The starting design is a nanobody of 116 residues, and its modelled position on the target is too uncertain to say where it sits. That target is a protein from Pseudomonadota bacteria, annotated as a calcium/calmodulin-dependent protein kinase II association domain. The structures and binding outcomes here are all computed, with no experimental measurement behind them.

Target sequence: MKRNLAERAQQLQGPRYRGARSTLVNWTEAVAAGQIEGILKLYAPDAVLVPTLSNEIVFSEDDRRRYFEFFLSDGVPSCEIKRDEVRIDQQNSTVLIGGIYCFVFPRKSGVEKVPARFLFTFEEFGTRWLITGHHSSRCV

Starting nanobody: EVQLVESGGGLVQAGGSLRLFCAASGFTDNDYSMAWLRQAPGKRREWVALISYNGKTNYADSVKDRFTISRDNAKNTVSLQMNSLKPEDTAIYFCARKLSGFFPLWGQGTQVTVSS

Residues are numbered sequentially along each chain, without an antibody numbering scheme. Every trial makes its swaps in the template, meaning the best nanobody so far, and is compared with it.

Trial 1: what does F102E + P104D do in the nanobody's CDR3 loop?

Prediction: Computed binding goes down. An aromatic ring and a rigid proline give way to acidic side chains. The nanobody has no reliable placement before or after, so contacts cannot explain the drop.

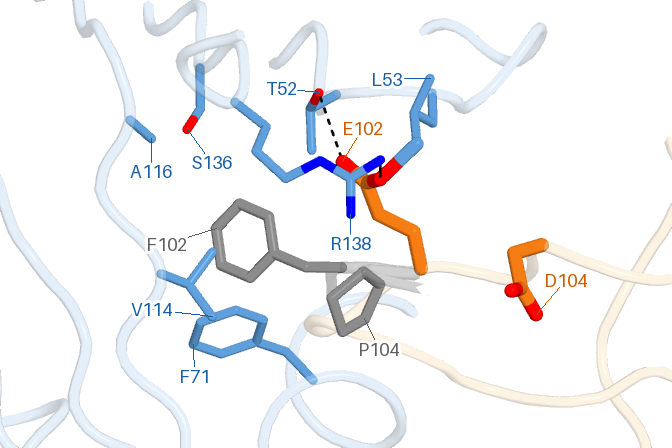
F102E + P104D with target T52, L53 and R138, showing old side chains in gray, new ones in orange and target residues in blue. In every panel, a dashed line is a polar contact in that particular model; the text counts only contacts that most of the models share.

Trial 2: how does D31Y + S100V + F102I compare?

Prediction: This variant is expected to be a weaker binder. CDR1 trades a charge for a ring, and CDR3 receives branched hydrophobic side chains. The pose remains uncertain, and the swaps are dropped.

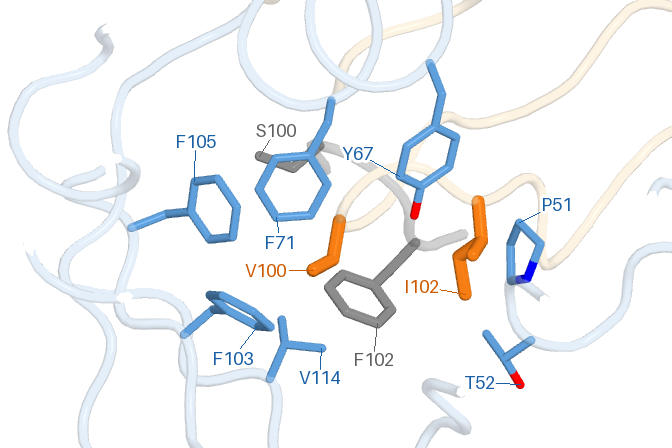
S100V and F102I, shown with target Y67, F71, F103 and F105.

Trial 3: what happens with S33A + K98R + G101F?

Prediction: The design ranks lower. It removes a hydroxyl from CDR1, while in CDR3 it enlarges a basic side chain and replaces a flexible glycine with a bulky ring. There is still no dependable interface to interpret.

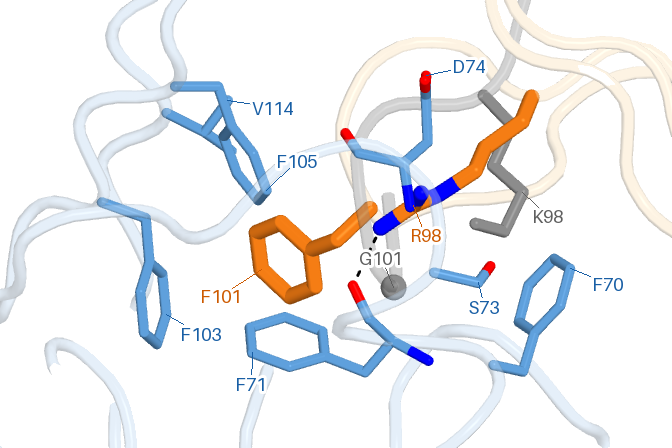
K98R and G101F, shown with target F70, F71, S73 and D74.

Trial 4: what is the effect of R97N + L99N?

Prediction: The pair is predicted to impair binding. CDR3 gives up a positive charge and a hydrophobic side chain for short, neutral amides. The placement is again unresolved, and the starting design remains the template.

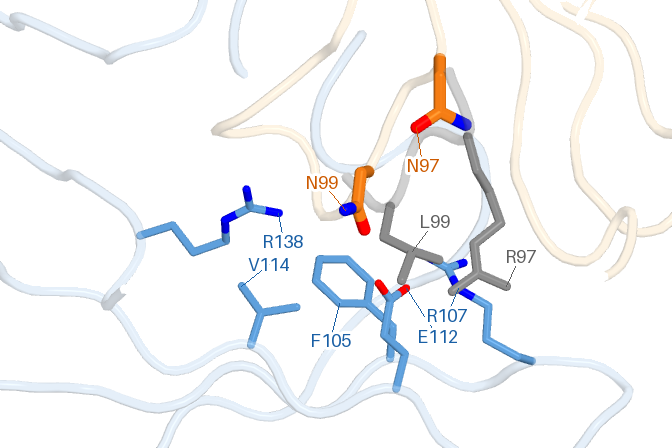
R97N + L99N, shown with target F105, R107, E112 and V114.

Trial 5: how does the nanobody respond to Y32F + S100A?

Prediction: Computed binding goes up, and a credible pose appears. Each swap removes a hydroxyl. In CDR3, A100 rests against target F71 and F105, while its backbone hydrogen-bonds to target D74. In CDR1, F32 only grazes D74.

A methyl group plausibly suits those aromatic neighbors better than a polar serine does, although the swaps are not tested separately. Both enter the template.

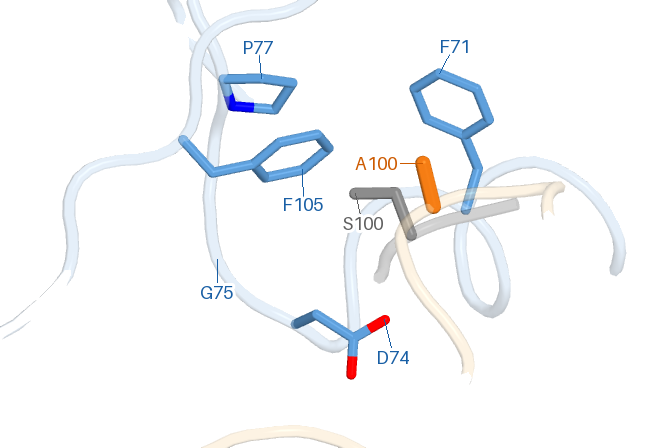
S100A, shown with target F71, D74 and F105.

Trial 6: what comes of S33A + N58Y + K98H?

Prediction: This design is expected to be a much stronger binder. In CDR2, N58 has no lasting contact, whereas Y58 lies against E69 and F70 on a target helix. A33 loses serine's side-chain hydrogen bond to target D74, but keeps the backbone one and nestles against target S73. H98 stays against F70 and replaces lysine's salt bridge to D74 with a hydrogen bond, giving up the bond to S73.

Nearby, the nanobody's D31 gains hydrogen bonds to the target loop at R107 and K108, though its T28 loses one to target S109. A closer fit along the helix may outweigh the lost bonds, but no single swap can claim the gain. All three are carried forward.

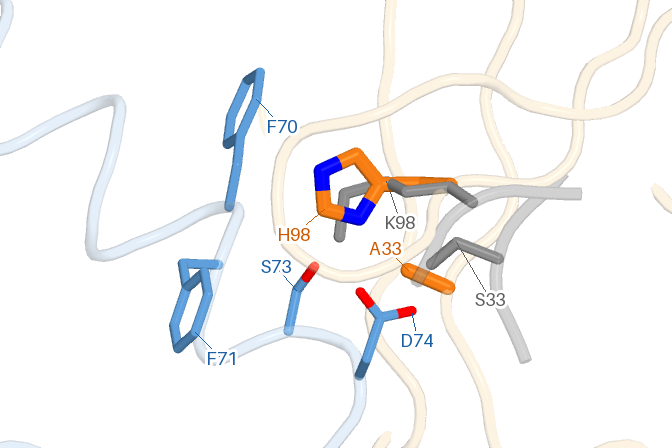
K98H and S33A, shown with target F70, F71, S73 and D74.

Trial 7: where does A33K + L99Y leave the design?

Prediction: It ranks far lower, and the pose becomes unreliable. In the template, A33 sits against target S73, and L99 against target E112 and V114. Both replacements are larger, so crowding is a reasonable guess at either position. The template stays.

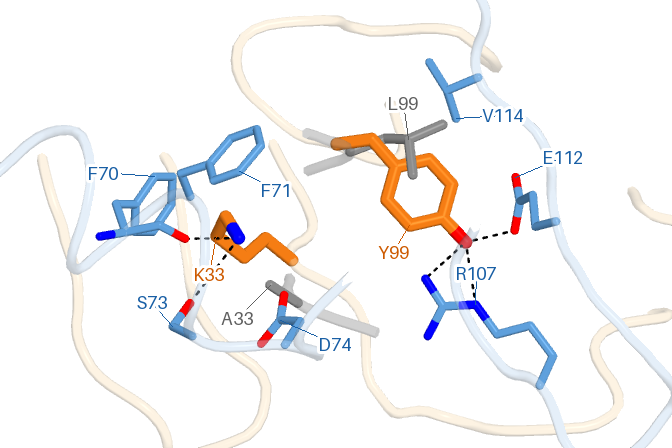
A33K + L99Y, shown with target S73, D74, E112 and V114.

Trial 8: what about N30P + Y59R + R97K?

Prediction: Predicted binding is much weaker. Positions 30 and 59 lose their faint contacts with target K108 and R66, respectively. K97 preserves the salt bridge to target E112 and avoids arginine's close approach to the like-charged target R107, which looks harmless.

However, the nanobody's D31 loses some of its hold on R107 and K108, and A33 slips off target S73. Proline may distort CDR1, though the other swaps could also be responsible. None is kept.

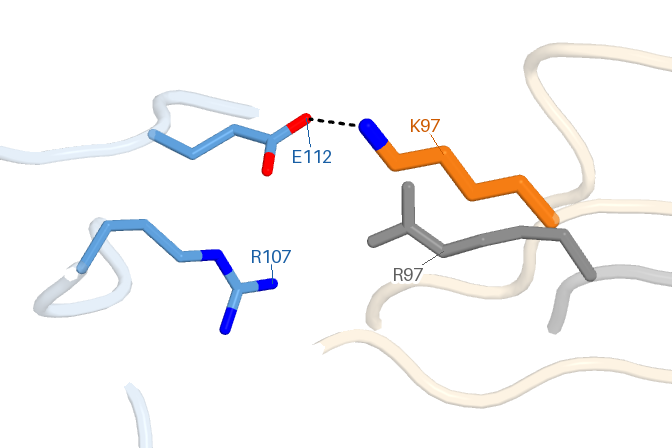
R97K, shown with target R107 and E112.

Trial 9: how does D31Q + F102N fare?

Prediction: Computed binding falls. Q31 retains the hydrogen bonds to target R107 and K108 but no longer lies against R107, and the nanobody's D29 loses its bond to the backbone of target S109. Where F102 covers target T52, L53, S137 and R138, the smaller N102 reaches only L53.

Removing an acid beside a basic loop and shrinking the CDR3 contact could each contribute. The template is unchanged.

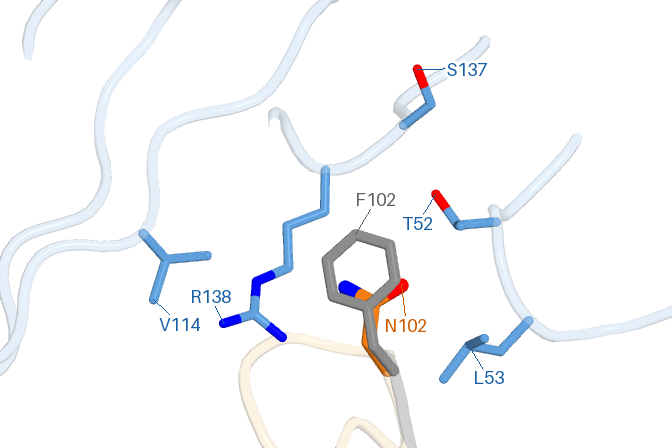
F102N, shown with target T52, L53, S137 and R138.

Trial 10: what follows from A33L + L99Y + F102Y?

Prediction: The combination is predicted to impair binding severely. No trustworthy pose remains, so the template's contacts at these positions cannot be traced. As in trial 7, a larger residue at 33 accompanies tyrosine at 99. That fits the crowding idea without telling us which position objects, or whether Y102 matters.

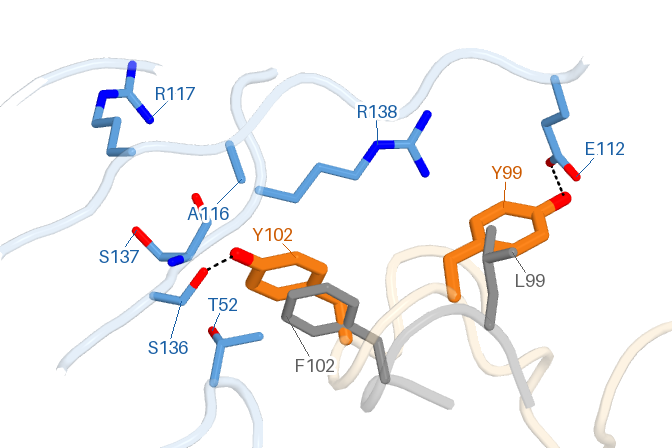
F102Y and L99Y, shown with target T52, E112, S137 and R138.

Trial 11: what does Y53W + P104S bring?

Prediction: The variant ranks much lower. Like the tyrosine, W53 in CDR2 lies along target S73, D74 and G75, with a hydrogen bond between its backbone and that of S73. Position 104 just brushes target R138 either way.

In CDR3, F102 leaves target L53, and L99 picks up target D74 and F105. Losing the proline might loosen that loop, but these modest shifts do not explain so large a fall. Both swaps are discarded.

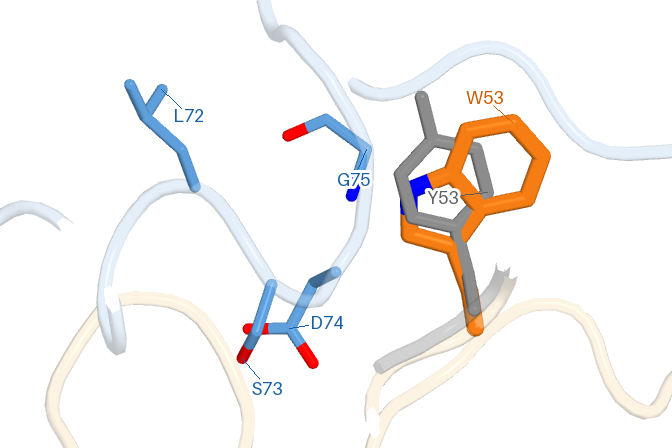
Y53W, shown with target S73, D74 and G75.

Trial 12: what does F102E do by itself?

Prediction: Predicted binding is stronger. Glutamate gives up the ring's contact with target S137 but still reaches T52, L53 and R138. It adds hydrogen bonds to T52 and the R138 backbone, along with a salt bridge to R138.

This pocket appears to reward a side chain with both reach and negative charge, which the asparagine of trial 9 lacks. The same swap is part of the lower-ranked trial 1, but there it comes with P104D in a nanobody without a settled pose. E102 joins the template.

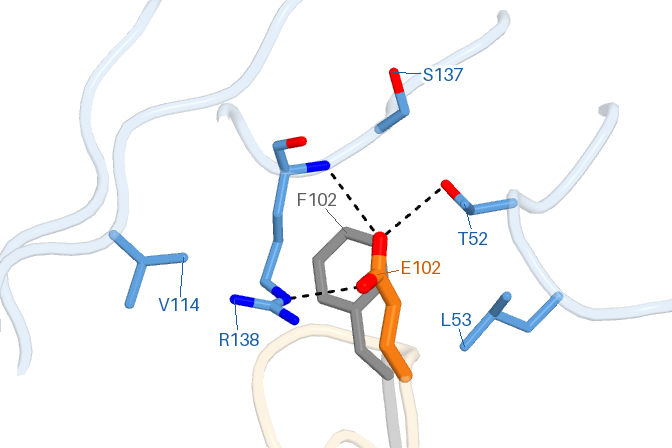
F102E, shown with target T52, L53, S137 and R138.

Trial 13: how does F32Y + Y53T turn out?

Prediction: It is expected to be a weaker binder. F32 lightly touches target S73, D74 and R107, while Y32 skims only D74. T53 keeps the backbone pairing with S73 and adds a hydrogen bond to that backbone, but loses the ring's close fit against S73 and G75. Reduced coverage may be the cost, and neither swap is retained.

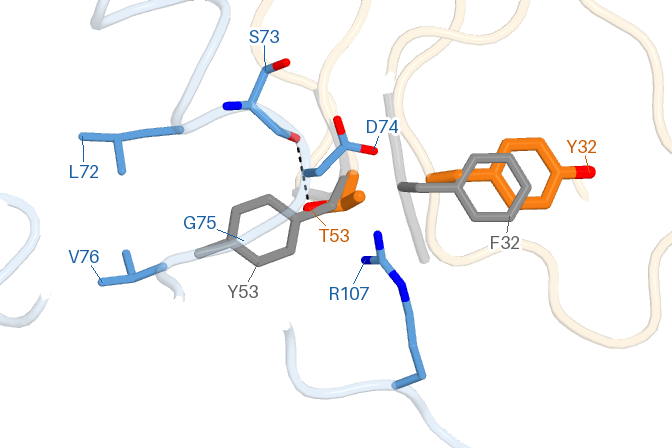
F32Y + Y53T, shown with target S73, D74, G75 and R107.

Trial 14: what changes with D29F?

Prediction: Computed binding drops sharply. In CDR1, D29 lies against target R107 and S109 and hydrogen-bonds to both the side chain and backbone of S109. F29 makes no stable contact, and the nanobody's D31 also lets go of target K108.

A small acid seems to anchor CDR1 to this polar, positively charged loop in a way that a hydrophobic ring cannot. D29 stays.

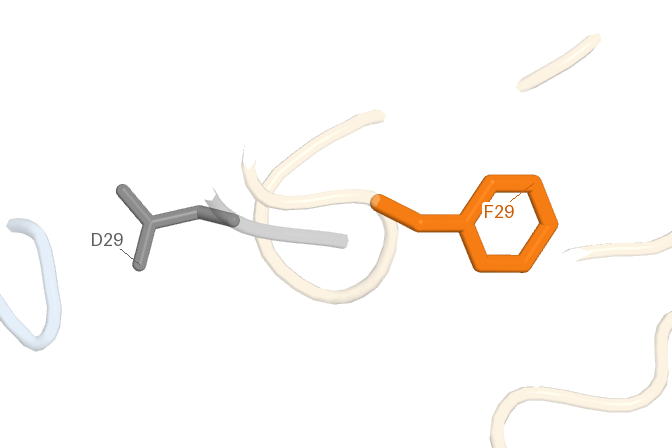
D29F, with the earlier nanobody overlaid on the new pose and no target residues drawn.

Trial 15: what is the result of Y53T alone?

Prediction: It ranks lower than the template. Threonine again adds a hydrogen bond to the target's S73 backbone, but of the S73 to G75 stretch it sits snugly against only D74. This swap is therefore enough to weaken predicted binding without F32Y. The extra bond apparently does not repay the loss of tyrosine's broad face.

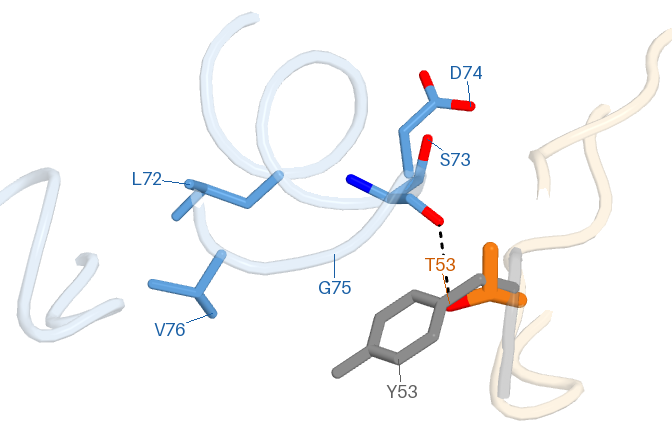
Y53T, shown with target S73, D74 and G75.

The best design overall comes from trial 12 and carries Y32F + S33A + N58Y + K98H + S100A + F102E. It ranks far above the start, with moderate confidence in its predicted interface.

Final nanobody: EVQLVESGGGLVQAGGSLRLFCAASGFTDNDFAMAWLRQAPGKRREWVALISYNGKTYYADSVKDRFTISRDNAKNTVSLQMNSLKPEDTAIYFCARHLAGEFPLWGQGTQVTVSS

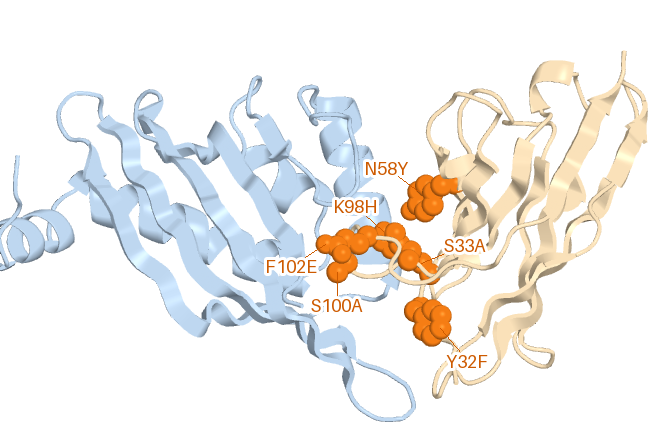
The final complex, with the target in pale blue, the nanobody in pale orange and the side chains that differ from the start as orange spheres.

The predictions favor a binder that covers the target's E69 to G75 stretch with rings and small side chains. The nanobody's W47, L50, Y58 and H98 gather around target F70, and Y53 spans S73 to G75. A33 and A100 fit close enough to bond to target D74 through their backbones, with A100 also meeting F71 and F105. L99 supplies a nonpolar contact with target V114.

Around that core, the predictions favor complementary charges: D29 and D31 beside the target's R107 to S109 loop, and E102 at target R138. The nanobody's R97 and framework R44 pair with target E112 and E56, respectively.

The clearest things to avoid are a hydrophobic ring at 29 and threonine in place of tyrosine at 53. Enlarging 33 and 99 together, putting proline at 30 and removing it from 104 also accompany much weaker predicted binding, though those swaps are only seen in combinations.